This target is a helix-turn-helix transcriptional regulator from Bacillota.
Target sequence: MIRYKFEILKELKKRGYSAYALRTKKVFGERTLTDLRHGKPVLSDKNLSILCRLLDMQPGDLLEYVPDPETDQTAERLNSD
Starting antibody Fv, heavy chain (H:) then light chain (L:), each numbered sequentially: VH: EVKLVESEGGLVQPGSSMKFSCTASGFTISDYNMAWVRQVPGKGLEWVANIYPIQGSTDYLDSLKSRFIISRDNAKNILYLQMSSLKSEDTATYYCAREGNGFALDYWGQGTTLTVSS VL: DIVMTQSQKFMSTSVGDRVSVTCKASQNVEQLVAWYQQKPGQSPKALIYSASNRYSGVPDRFTGSGSGTDFTLTINNVQSEDLAYFCQQGLTPKDTFGGGTKLEIK

A model of the two together, with the target as the first chain:
Amino acid sequence: MIRYKFEILKELKKRGYSAYALRTKKVFGERTLTDLRHGKPVLSDKNLSILCRLLDMQPGDLLEYVPDPETDQTAERLNSD
Amino acid sequence: EVKLVESEGGLVQPGSSMKFSCTASGFTISDYNMAWVRQVPGKGLEWVANIYPIQGSTDYLDSLKSRFIISRDNAKNILYLQMSSLKSEDTATYYCAREGNGFALDYWGQGTTLTVSS
Amino acid sequence: DIVMTQSQKFMSTSVGDRVSVTCKASQNVEQLVAWYQQKPGQSPKALIYSASNRYSGVPDRFTGSGSGTDFTLTINNVQSEDLAYFCQQGLTPKDTFGGGTKLEIK
């Protein structure tokens, strides 16, 4: 799965971007703010670009891939022969 | 480089309409909150309108919302300000500006002057 | 509306001096204040965002401070140019600006 490396809204707040300010300035829609609050990755080109700009980070600085057990088992089966 | 260039200003009579354009280069305008700000000579700055990134919703100075329309053409990377029912009080230099970090206006155009006079 | 007040419209100073330009917000604006420099006949130039962060290329003689309602732009080693300085709050959809402070160089 893809997940954030840290709490996005907490890090934005440290940079002066309170959730209130992000909403009033219409930086993100309410769906996106809800996803950020719950740690759900925001993967649209536009919203991810905004996140990277506000945090001064590359996508790889804020996101990571964590393999799931089914993917690992599939790779192991392919190598057993 | 980021660059904003407003169209030529003009002298118009009260009640007339005028449209300013602002050509942006070095960034995609639909990714930023874009603003028009005006300044009467020797006076302070007054925010006029914003168009927000992505969906392009807008906000206006209350006294202007019935007469002024901010819009953009994302394909041409151009911001617009349509002004109607112009009054002498609208005489000012108009700036196109980009909202950056901290919601500051980090880049401004050179400004374009509207004169409303009979 | 959030009113940004720069109580001094003019400040007399000399080249090389240290001056402080103040800005007071009518409500808490968190740290979301910017400072601008404007030369006569030119558009404003952004100096400071989020109260204390300098934009790239802005000399370190410009220092911003404050939070909440009281904000200060400190200018060290004042230059000989006739310049104006404006604050701006960016917390609300309607940006509001201070009336400006012009340095009068002796």
């Amino acid at each position: 799965m893809i997940r954030y490396k840290f709490e996005i809204l907490k890090e934005l707040k440290k940079r002066g971007y309170s959730a209130y300010a992000l909403r009033t300035k219409k930086v993100f829609g309410e769906r996106t703010l809800t996803d950020l609050r719950h740690g759900k990755p925001v993967l649209s080109d536009k919203n991810l670009s905004i996140l990277c700009r506000l945090l001064d980070m590359q996508p790889g600085d804020l996101l990571e891939y964590v393999p799931d057990p089914e993917t690992d088992q599939t790779a192991e089966r392919l190598n057993s022969d | 480089e980021v660059k904003l260039v407003e169209s030529e200003g003009g002298l118009v009579q009260p009640g007339s309409s005028m449209k300013f354009s602002c050509t942006a280069s070095g960034f995609t305008i639909s990714d930023y909150n874009m603003a028009w700000v005006r300044q009467v000579p020797g006076k302070g700055l007054e925010w006029v309108a914003n168009i927000y990134p992505i969906q392009g919703s807008t906000d206006y100075l209350d006294s202007l919302k019935s007469r002024f329309i901010i819009s953009r053409d994302n394909a041409k990377n151009i911001l617009y300000l349509q002004m109607s029912s112009l009054k002498s009080e609208d005489t000012a230099t108009y700036y196109c500006a980009r909202e950056g970090n901290g919601f500051a206006l980090d880049y401004w155009g050179q400004g374009t002057t509207l004169t409303v006079s009979s | 509306d959030i009113v940004m007040t720069q109580s001094q419209k003019f400040m007399s100073t000399s080249v090389g001096d240290r001056v402080s330009v103040t800005c007071k917000a009518s409500q808490n604006v968190e740290q979301l204040v910017a400072w601008y420099q404007q030369k006569p006949g030119q558009s404003p130039k952004a100096l400071i965002y989020s109260a204390s962060n300098r934009y790239s290329g802005v000399p370190d003689r410009f220092t911003g401070s404050g939070s909440g309602t009281d904000f200060t732009l400190t200018i060290n080693n004042v230059q000989s140019e006739d310049l104006a300085y404006f604050c701006q709050q960016g917390l609300t959809p309607k940006d509001t600006f201070g009336g400006g402070t012009k340095l009068e160089i002796k």
The structures and every verdict on binding below are computed, not measured in a laboratory.

Q: Trial 1 makes H:Asn50Asp + L:Ser50Asp in the starting antibody, which is the first working design. H:Asn50, in CDR-H2, has no lasting contact with the target; L:Ser50, in CDR-L2, only grazes target Arg15. What do two new acids do?

A: The pair is predicted to weaken binding greatly, so the working design stays as it is. The model gives no dependable placement for the altered complex, so new contacts cannot be read. An acid near Arg15 might look attractive on charge alone, but the contacts do not explain the loss, and the two substitutions cannot be separated.

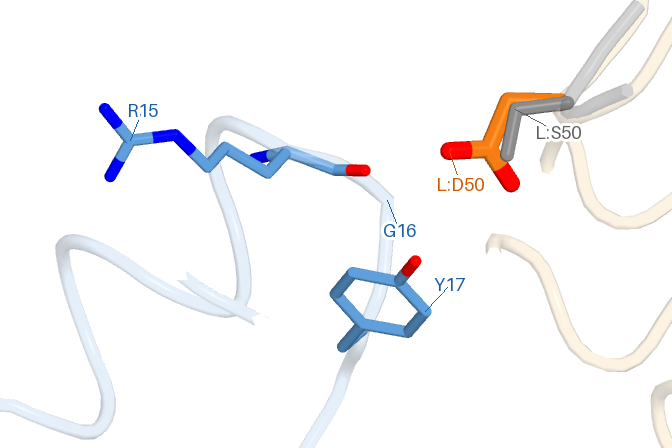
Close-up of L:Ser50Asp with target Arg15, Gly16 and Tyr17; the old side chain is gray, the new one orange and the target's residues blue. In every panel, a dashed line is a polar contact in that particular model; the text follows the consensus of the predictions, so the two can differ.

Q: Trial 2 makes L:Gly90Glu. This CDR-L3 glycine lightly touches target Lys25. Does an acidic side chain help beside that lysine?

A: Binding is predicted to weaken, and glycine stays. No trustworthy pose shows where the glutamate goes. A likely reason is size: glycine has no side chain, and glutamate brings a long one into a position that may lack room for it.

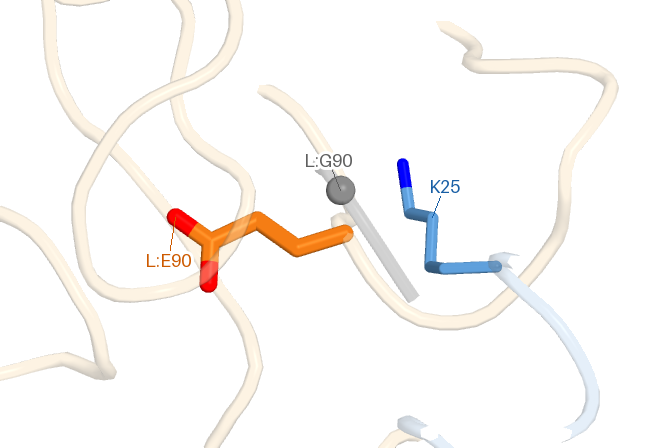
Close-up of L:Gly90Glu with target Lys25.

Q: Trial 3 makes H:Ile54Leu. The isoleucine, in CDR-H2, packs against target Lys46. Does the shape of this greasy side chain matter?

A: Hardly at all: predicted binding is about the same, and the working design keeps isoleucine. Leucine also packs against Lys46. The two side chains have the same number of carbons and similar greasiness, which probably explains the small effect.

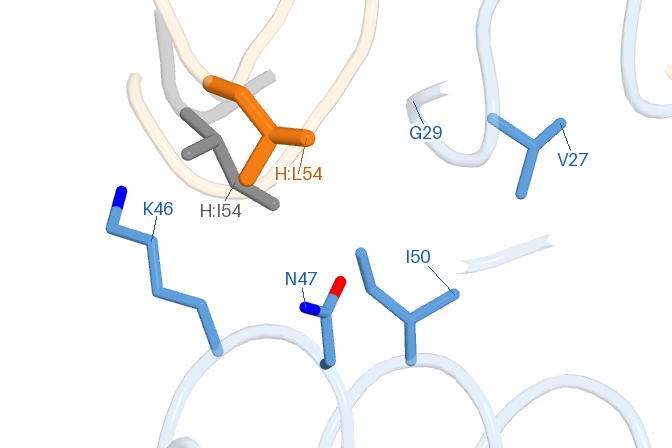
Close-up of H:Ile54Leu with target Val27, Gly29, Lys46, Asn47 and Ile50.

Q: Trial 4 makes H:Asn33Gln + H:Phe103Ile. H:Asn33, in CDR-H1, brushes target Lys25. H:Phe103, in CDR-H3, packs among target Tyr17, Ala21, Lys25 and Val27. How does the interface take both changes?

A: The double substitution is predicted to weaken binding greatly and is not kept. The modelled complex is too uncertain to show replacement contacts. Isoleucine is smaller than phenylalanine and may fill the space among those four residues less well, but glutamine arrives at the same time, so the blame cannot be assigned.

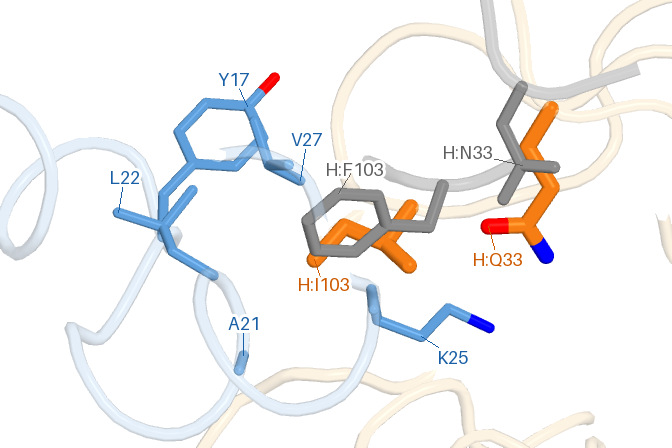
Close-up of H:Phe103Ile and H:Asn33Gln with target Tyr17, Ala21, Leu22, Lys25 and Val27.

Q: Trial 5 makes H:Tyr52Asp. The tyrosine, in CDR-H2, lies against target Lys25 and Lys26. What follows when a broad aromatic ring becomes a small acid?

A: The substitution is predicted to strengthen binding, and Asp52 enters the working design. The aspartate itself makes only slight contact with Lys26, while the backbones of H:Ser30 and H:Pro53 gain hydrogen bonds to target Lys46. A negative charge near these lysines is probably favorable, even without a close contact.

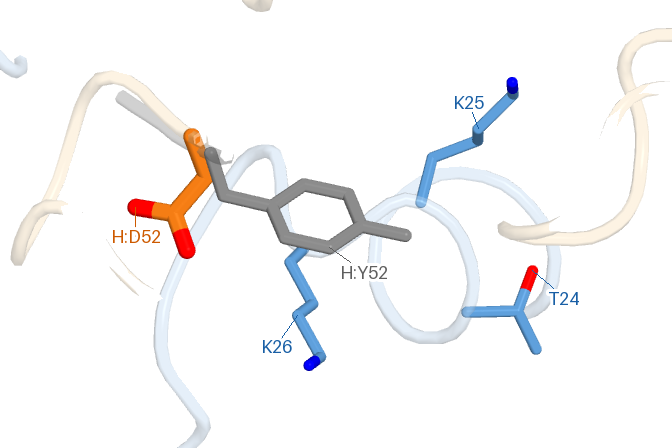
Close-up of H:Tyr52Asp with target Thr24, Lys25 and Lys26.

Q: Trial 6 makes H:Pro53Ser. This CDR-H2 proline uses its backbone to hydrogen-bond target Lys46. Does the side chain matter here?

A: Swapping it for serine leaves predicted binding about level, so proline remains. The backbone hydrogen bond to Lys46 persists. Since that bond does not depend on the side chain, a small replacement plausibly changes little.

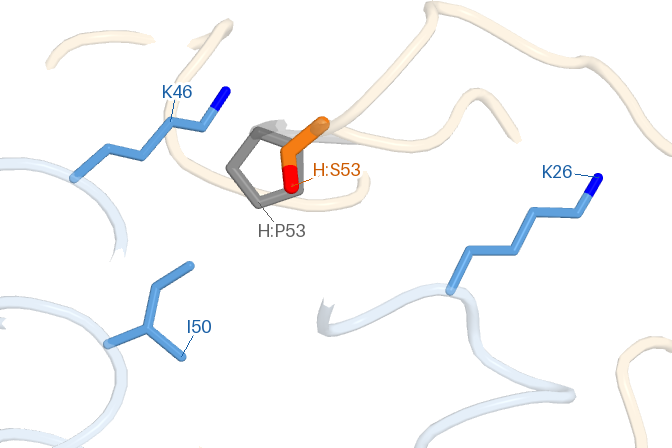
Close-up of H:Pro53Ser with target Lys26, Lys46 and Ile50.

Q: Trial 7 makes L:Thr92Gln. The threonine, in CDR-L3, hydrogen-bonds target Lys25 through its backbone. What does a longer polar side chain add?

A: Nothing noticeable: binding is predicted to stay much the same, and threonine is retained. Glutamine makes the same backbone hydrogen bond to Lys25, which probably accounts for the even result.

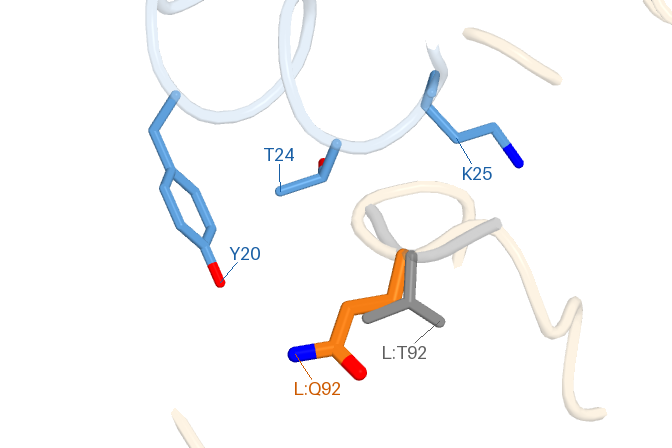
Close-up of L:Thr92Gln with target Tyr20, Thr24 and Lys25.

Q: Trial 8 makes H:Ser57Asp. The serine, in CDR-H2, just reaches target Lys26. Is an acid a better partner for that lysine?

A: The model does pair Asp57 with Lys26 in a salt bridge, but only after a verdict of no real change in predicted binding; serine stays. A likely reading is that the new attraction is offset by the cost of stripping water from two charged groups.

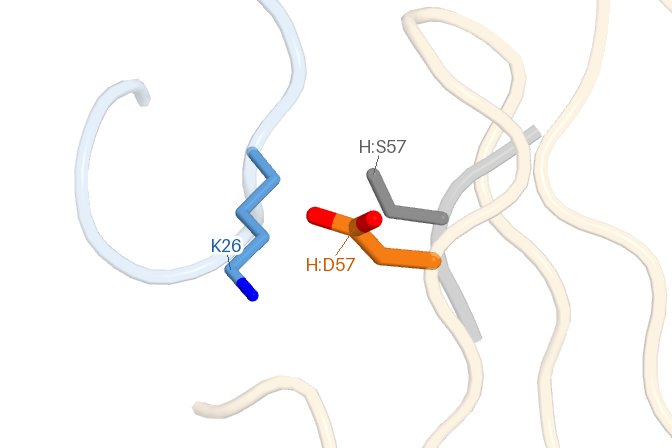
Close-up of H:Ser57Asp with target Lys26.

Q: Trial 9 makes H:Phe103Leu + L:Thr92Ala. H:Phe103 packs on target Tyr17, Ala21, Lys25 and Val27, and L:Thr92 offers its backbone to Lys25. Can both side chains shrink together?

A: Predicted binding barely moves, and neither substitution is carried forward. Leu103 still packs on Tyr17, Ala21 and Lys25, though not on Val27; Ala92 keeps the backbone hydrogen bond; and H:Asp52 gains a salt bridge with target Lys26. Leucine is probably large and greasy enough to hold most of the phenylalanine's contacts.

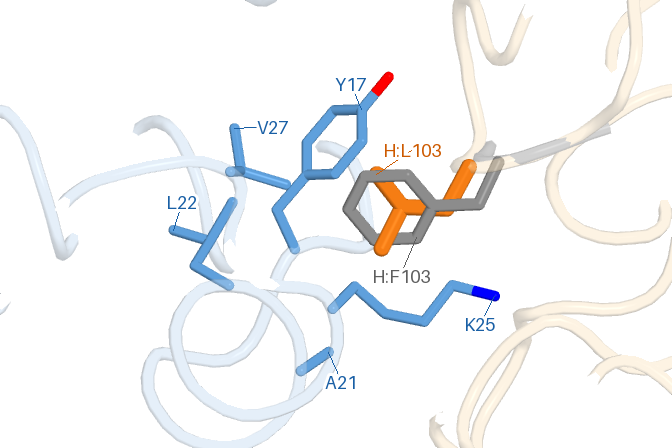
Close-up of H:Phe103Leu with target Tyr17, Ala21, Leu22, Lys25 and Val27.

Q: Trial 10 makes H:Pro53Leu. In the working design, Pro53 hydrogen-bonds target Lys46 through its backbone. What does a larger, greasy side chain do at this position?

A: It is predicted to strengthen binding, and Leu53 joins the working design. The backbone bond remains, and the leucine also packs on Lys46 and target Ile50. Elsewhere, H:Asp52 forms a salt bridge with Lys26, and the side chain of H:Asn101 hydrogen-bonds the backbone of target Arg53. The added greasy surface next to Ile50 is a plausible source of the gain.

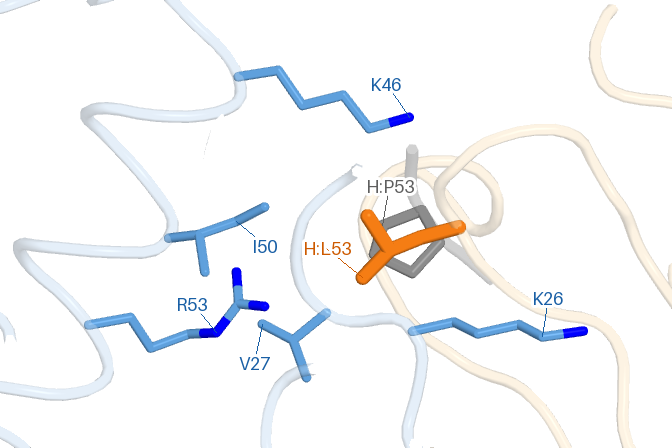
Close-up of H:Pro53Leu with target Lys26, Val27, Lys46, Ile50 and Arg53.

Q: Trial 11 makes H:Asp52Tyr + L:Tyr55Phe. The first restores the starting residue at a position now packed on, and salt-bridged to, target Lys26. L:Tyr55, in CDR-L2, has no stable contact with the target. Does tyrosine suit position 52 now that Leu53 is its neighbor?

A: The pair is predicted to strengthen binding, and both substitutions are adopted. Tyr52 packs on Lys25 and Lys26, H:Asp59 gains a salt bridge with Lys26, and L:Gln31 packs on target Gly16; the H:Asn101 bond to Arg53 disappears. Tyrosine's broad ring can cover more of the lysines, which may help, but Phe55 changes too and the credit stays shared.

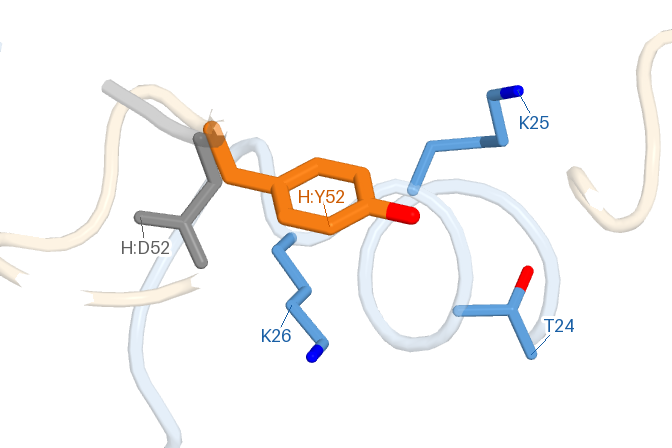
Close-up of H:Asp52Tyr with target Thr24, Lys25 and Lys26.

Q: Trial 12 makes H:Asp31Ser + H:Tyr32Gly + H:Phe103Tyr + L:Leu32Asn. H:Asp31 bonds target Arg53 through its backbone, and H:Tyr32 packs on the same arginine. H:Phe103 packs on Tyr17, Ala21, Lys25 and Val27, while L:Leu32, in CDR-L1, skims Gly16 and Ala21. What do the four changes do together?

A: Together they are predicted to weaken binding greatly, and all four are dropped. No reliable arrangement emerges from the model. Glycine cannot supply tyrosine's side-chain packing on Arg53, which may contribute, but the set does not reveal each substitution's share.

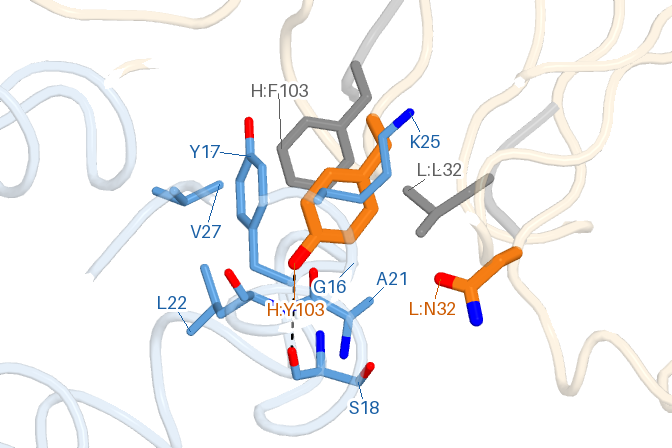
Close-up of H:Phe103Tyr and L:Leu32Asn with target Gly16, Tyr17, Ser18, Ala21, Leu22, Lys25 and Val27.

Q: Trial 13 makes H:Leu53Glu + H:Ile54Val + H:Phe103Val + L:Thr92Gln. H:Leu53 packs on target Val27, Lys46 and Ile50 and bonds Lys46 through its backbone. H:Ile54 packs on Lys26, Phe28 and Gly29; H:Phe103 keeps its four partners; L:Thr92 grazes Lys25. How does this set fare?

A: A large loss of binding is predicted, and the working design is unchanged. The new complex cannot be placed with confidence. Three greasy positions become charged or smaller at once, so lost packing is a reasonable suspicion, though no single substitution can be held responsible.

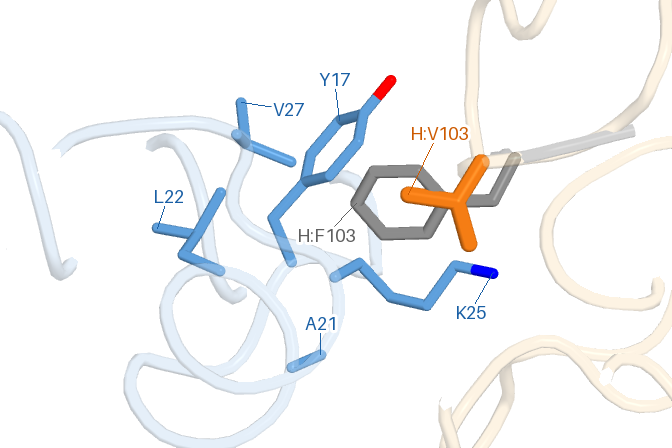
Close-up of H:Phe103Val with target Tyr17, Ala21, Leu22, Lys25 and Val27.

Q: Trial 14 makes H:Tyr32Glu. The tyrosine, in CDR-H1, packs on target Arg53. Is an opposite charge a better match for the arginine?

A: Binding is predicted to weaken, so tyrosine stays. Glu32 does form a salt bridge with Arg53, but H:Leu53 loses its packing on Lys46. The charge pair probably does not repay the loss of tyrosine's larger packing surface.

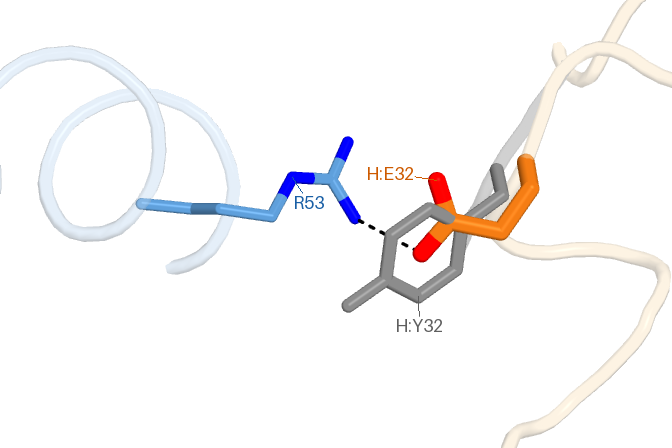
Close-up of H:Tyr32Glu with target Arg53.

Q: Trial 15 makes H:Tyr32Ser + L:Glu30Gln. H:Tyr32 packs on target Arg53, while L:Glu30, in CDR-L1, hydrogen-bonds target Ser18. What happens when one side chain shrinks and the other loses its charge?

A: The combination is predicted to weaken binding and is set aside. Ser32 has only a faint contact with Arg53, whereas Gln30 keeps the hydrogen bond to Ser18. The contacts point toward serine's small size as the likelier problem, without proving it.

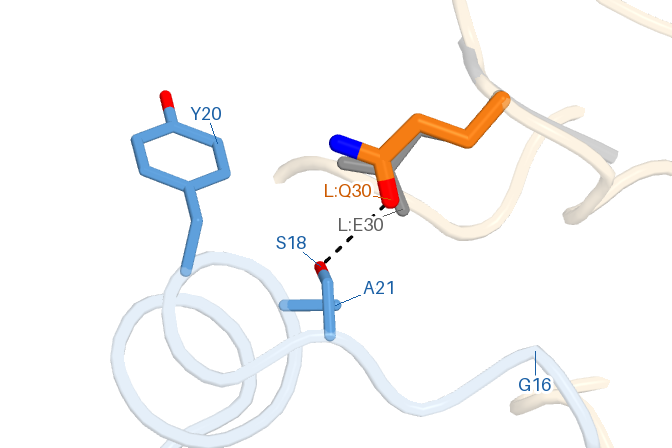
Close-up of L:Glu30Gln with target Gly16, Ser18, Tyr20 and Ala21.

Q: Trial 16 makes H:Ile54Asp + H:Glu99Ala + H:Leu105Phe + L:Lys94His. H:Ile54 packs on target Lys26, Phe28 and Gly29, and H:Glu99, in CDR-H3, forms a salt bridge with Lys25. H:Leu105 (CDR-H3) and L:Lys94 (CDR-L3) have no settled target contact. What is the net effect?

A: The group is predicted to strengthen binding, and all four substitutions are carried forward. Asp54 packs on Lys26 and bonds Lys46 through its backbone; the other three new residues have no settled contact. H:Leu53 loses its packing on Lys46 and Ile50, and H:Asp59 its salt bridge with Lys26. Asp54's charge may suit the nearby lysines, but the contacts do not fully explain the gain, and no one substitution earns it.

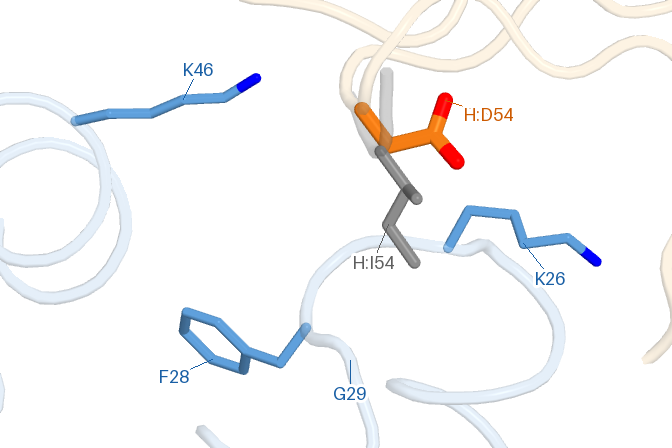
Close-up of H:Ile54Asp with target Lys26, Phe28, Gly29 and Lys46.

Q: Trial 17 makes H:Asn33Glu. The asparagine's side chain hydrogen-bonds the backbone of target Lys25. Would a charged partner for the lysine do better?

A: Binding is predicted to weaken, and asparagine is kept. Glu33 forms a salt bridge with Lys25 in place of the former hydrogen bond. Glutamate is larger as well as charged, so it may fit this spot less comfortably.

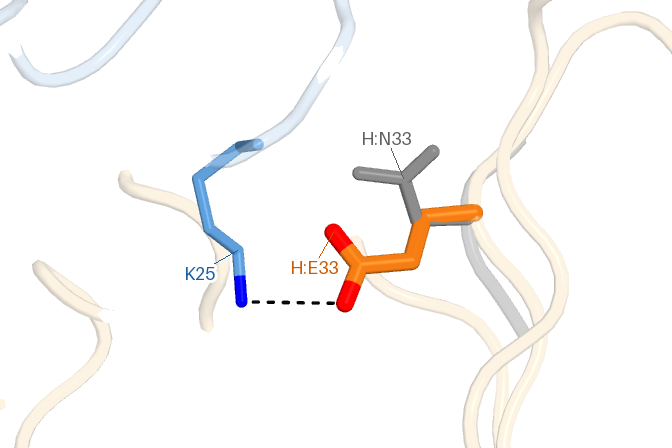
Close-up of H:Asn33Glu with target Lys25.

Q: Trial 18 makes H:Tyr32Ile. Tyr32 packs on target Arg53. Does this contact need an aromatic ring?

A: Apparently not: predicted binding is roughly equal, and the working design retains tyrosine. Ile32 also packs on Arg53, so a bulky, greasy side chain probably meets much of the need here.

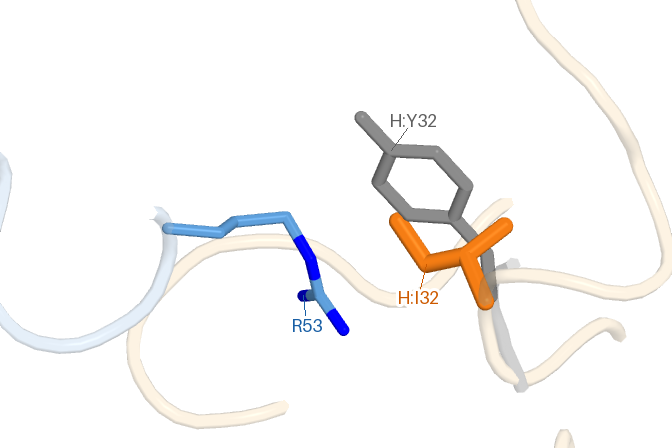
Close-up of H:Tyr32Ile with target Arg53.

The best design is therefore the one adopted in trial 16, predicted to bind far more strongly than the starting antibody.
Final design: VH: EVKLVESEGGLVQPGSSMKFSCTASGFTISDYNMAWVRQVPGKGLEWVANIYLDQGSTDYLDSLKSRFIISRDNAKNILYLQMSSLKSEDTATYYCARAGNGFAFDYWGQGTTLTVSS VL: DIVMTQSQKFMSTSVGDRVSVTCKASQNVEQLVAWYQQKPGQSPKALIYSASNRFSGVPDRFTGSGSGTDFTLTINNVQSEDLAYFCQQGLTPHDTFGGGTKLEIK

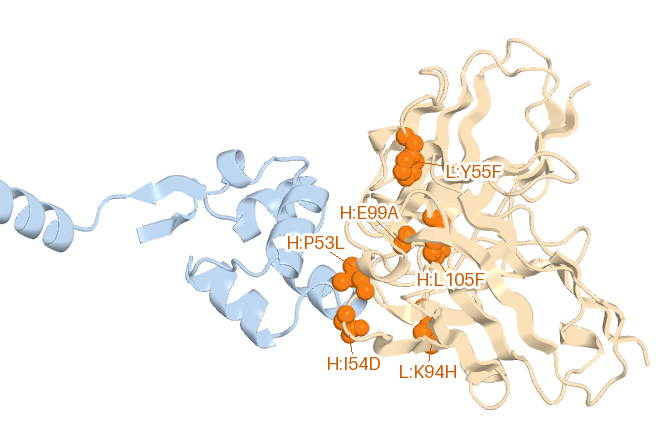
The whole final complex, with the target pale blue, the binder pale orange and the side chains that differ from the start shown as orange spheres.

Q: What does this target want from a binder?

A: The predictions favor a binder that covers the target's lysine-rich surface with well-packed side chains and uses charge selectively. At H:32, they favor bulk against Arg53: tyrosine and isoleucine do about equally well, glutamate does worse despite its salt bridge, and serine and glycine appear only in weakened combinations. At H:103, phenylalanine is a sound choice among Tyr17, Ala21, Lys25 and Val27. Leucine is tolerated alongside L:Thr92Ala, while isoleucine, valine and tyrosine occur only in losing sets.

At H:53, leucine is favored over proline, and serine merely matches proline. H:52 depends on its surroundings: aspartate helps beside Pro53, while tyrosine returns profitably beside Leu53, together with L:Tyr55Phe. At H:54, leucine matches isoleucine, and aspartate belongs to a winning set but is not tested alone. H:33 favors asparagine, which reaches the backbone of Lys25, over glutamate.

On the light chain, L:90 favors glycine over glutamate. L:92 contributes through its backbone, so its side chain seems flexible. L:Leu91, L:Pro93 and L:Asp95 also contact the target in the final model, but no trial tests them. The main thing to avoid is adding an acid simply because a lysine or arginine is near: new salt bridges at H:32, H:33 and H:57 bring no predicted gain.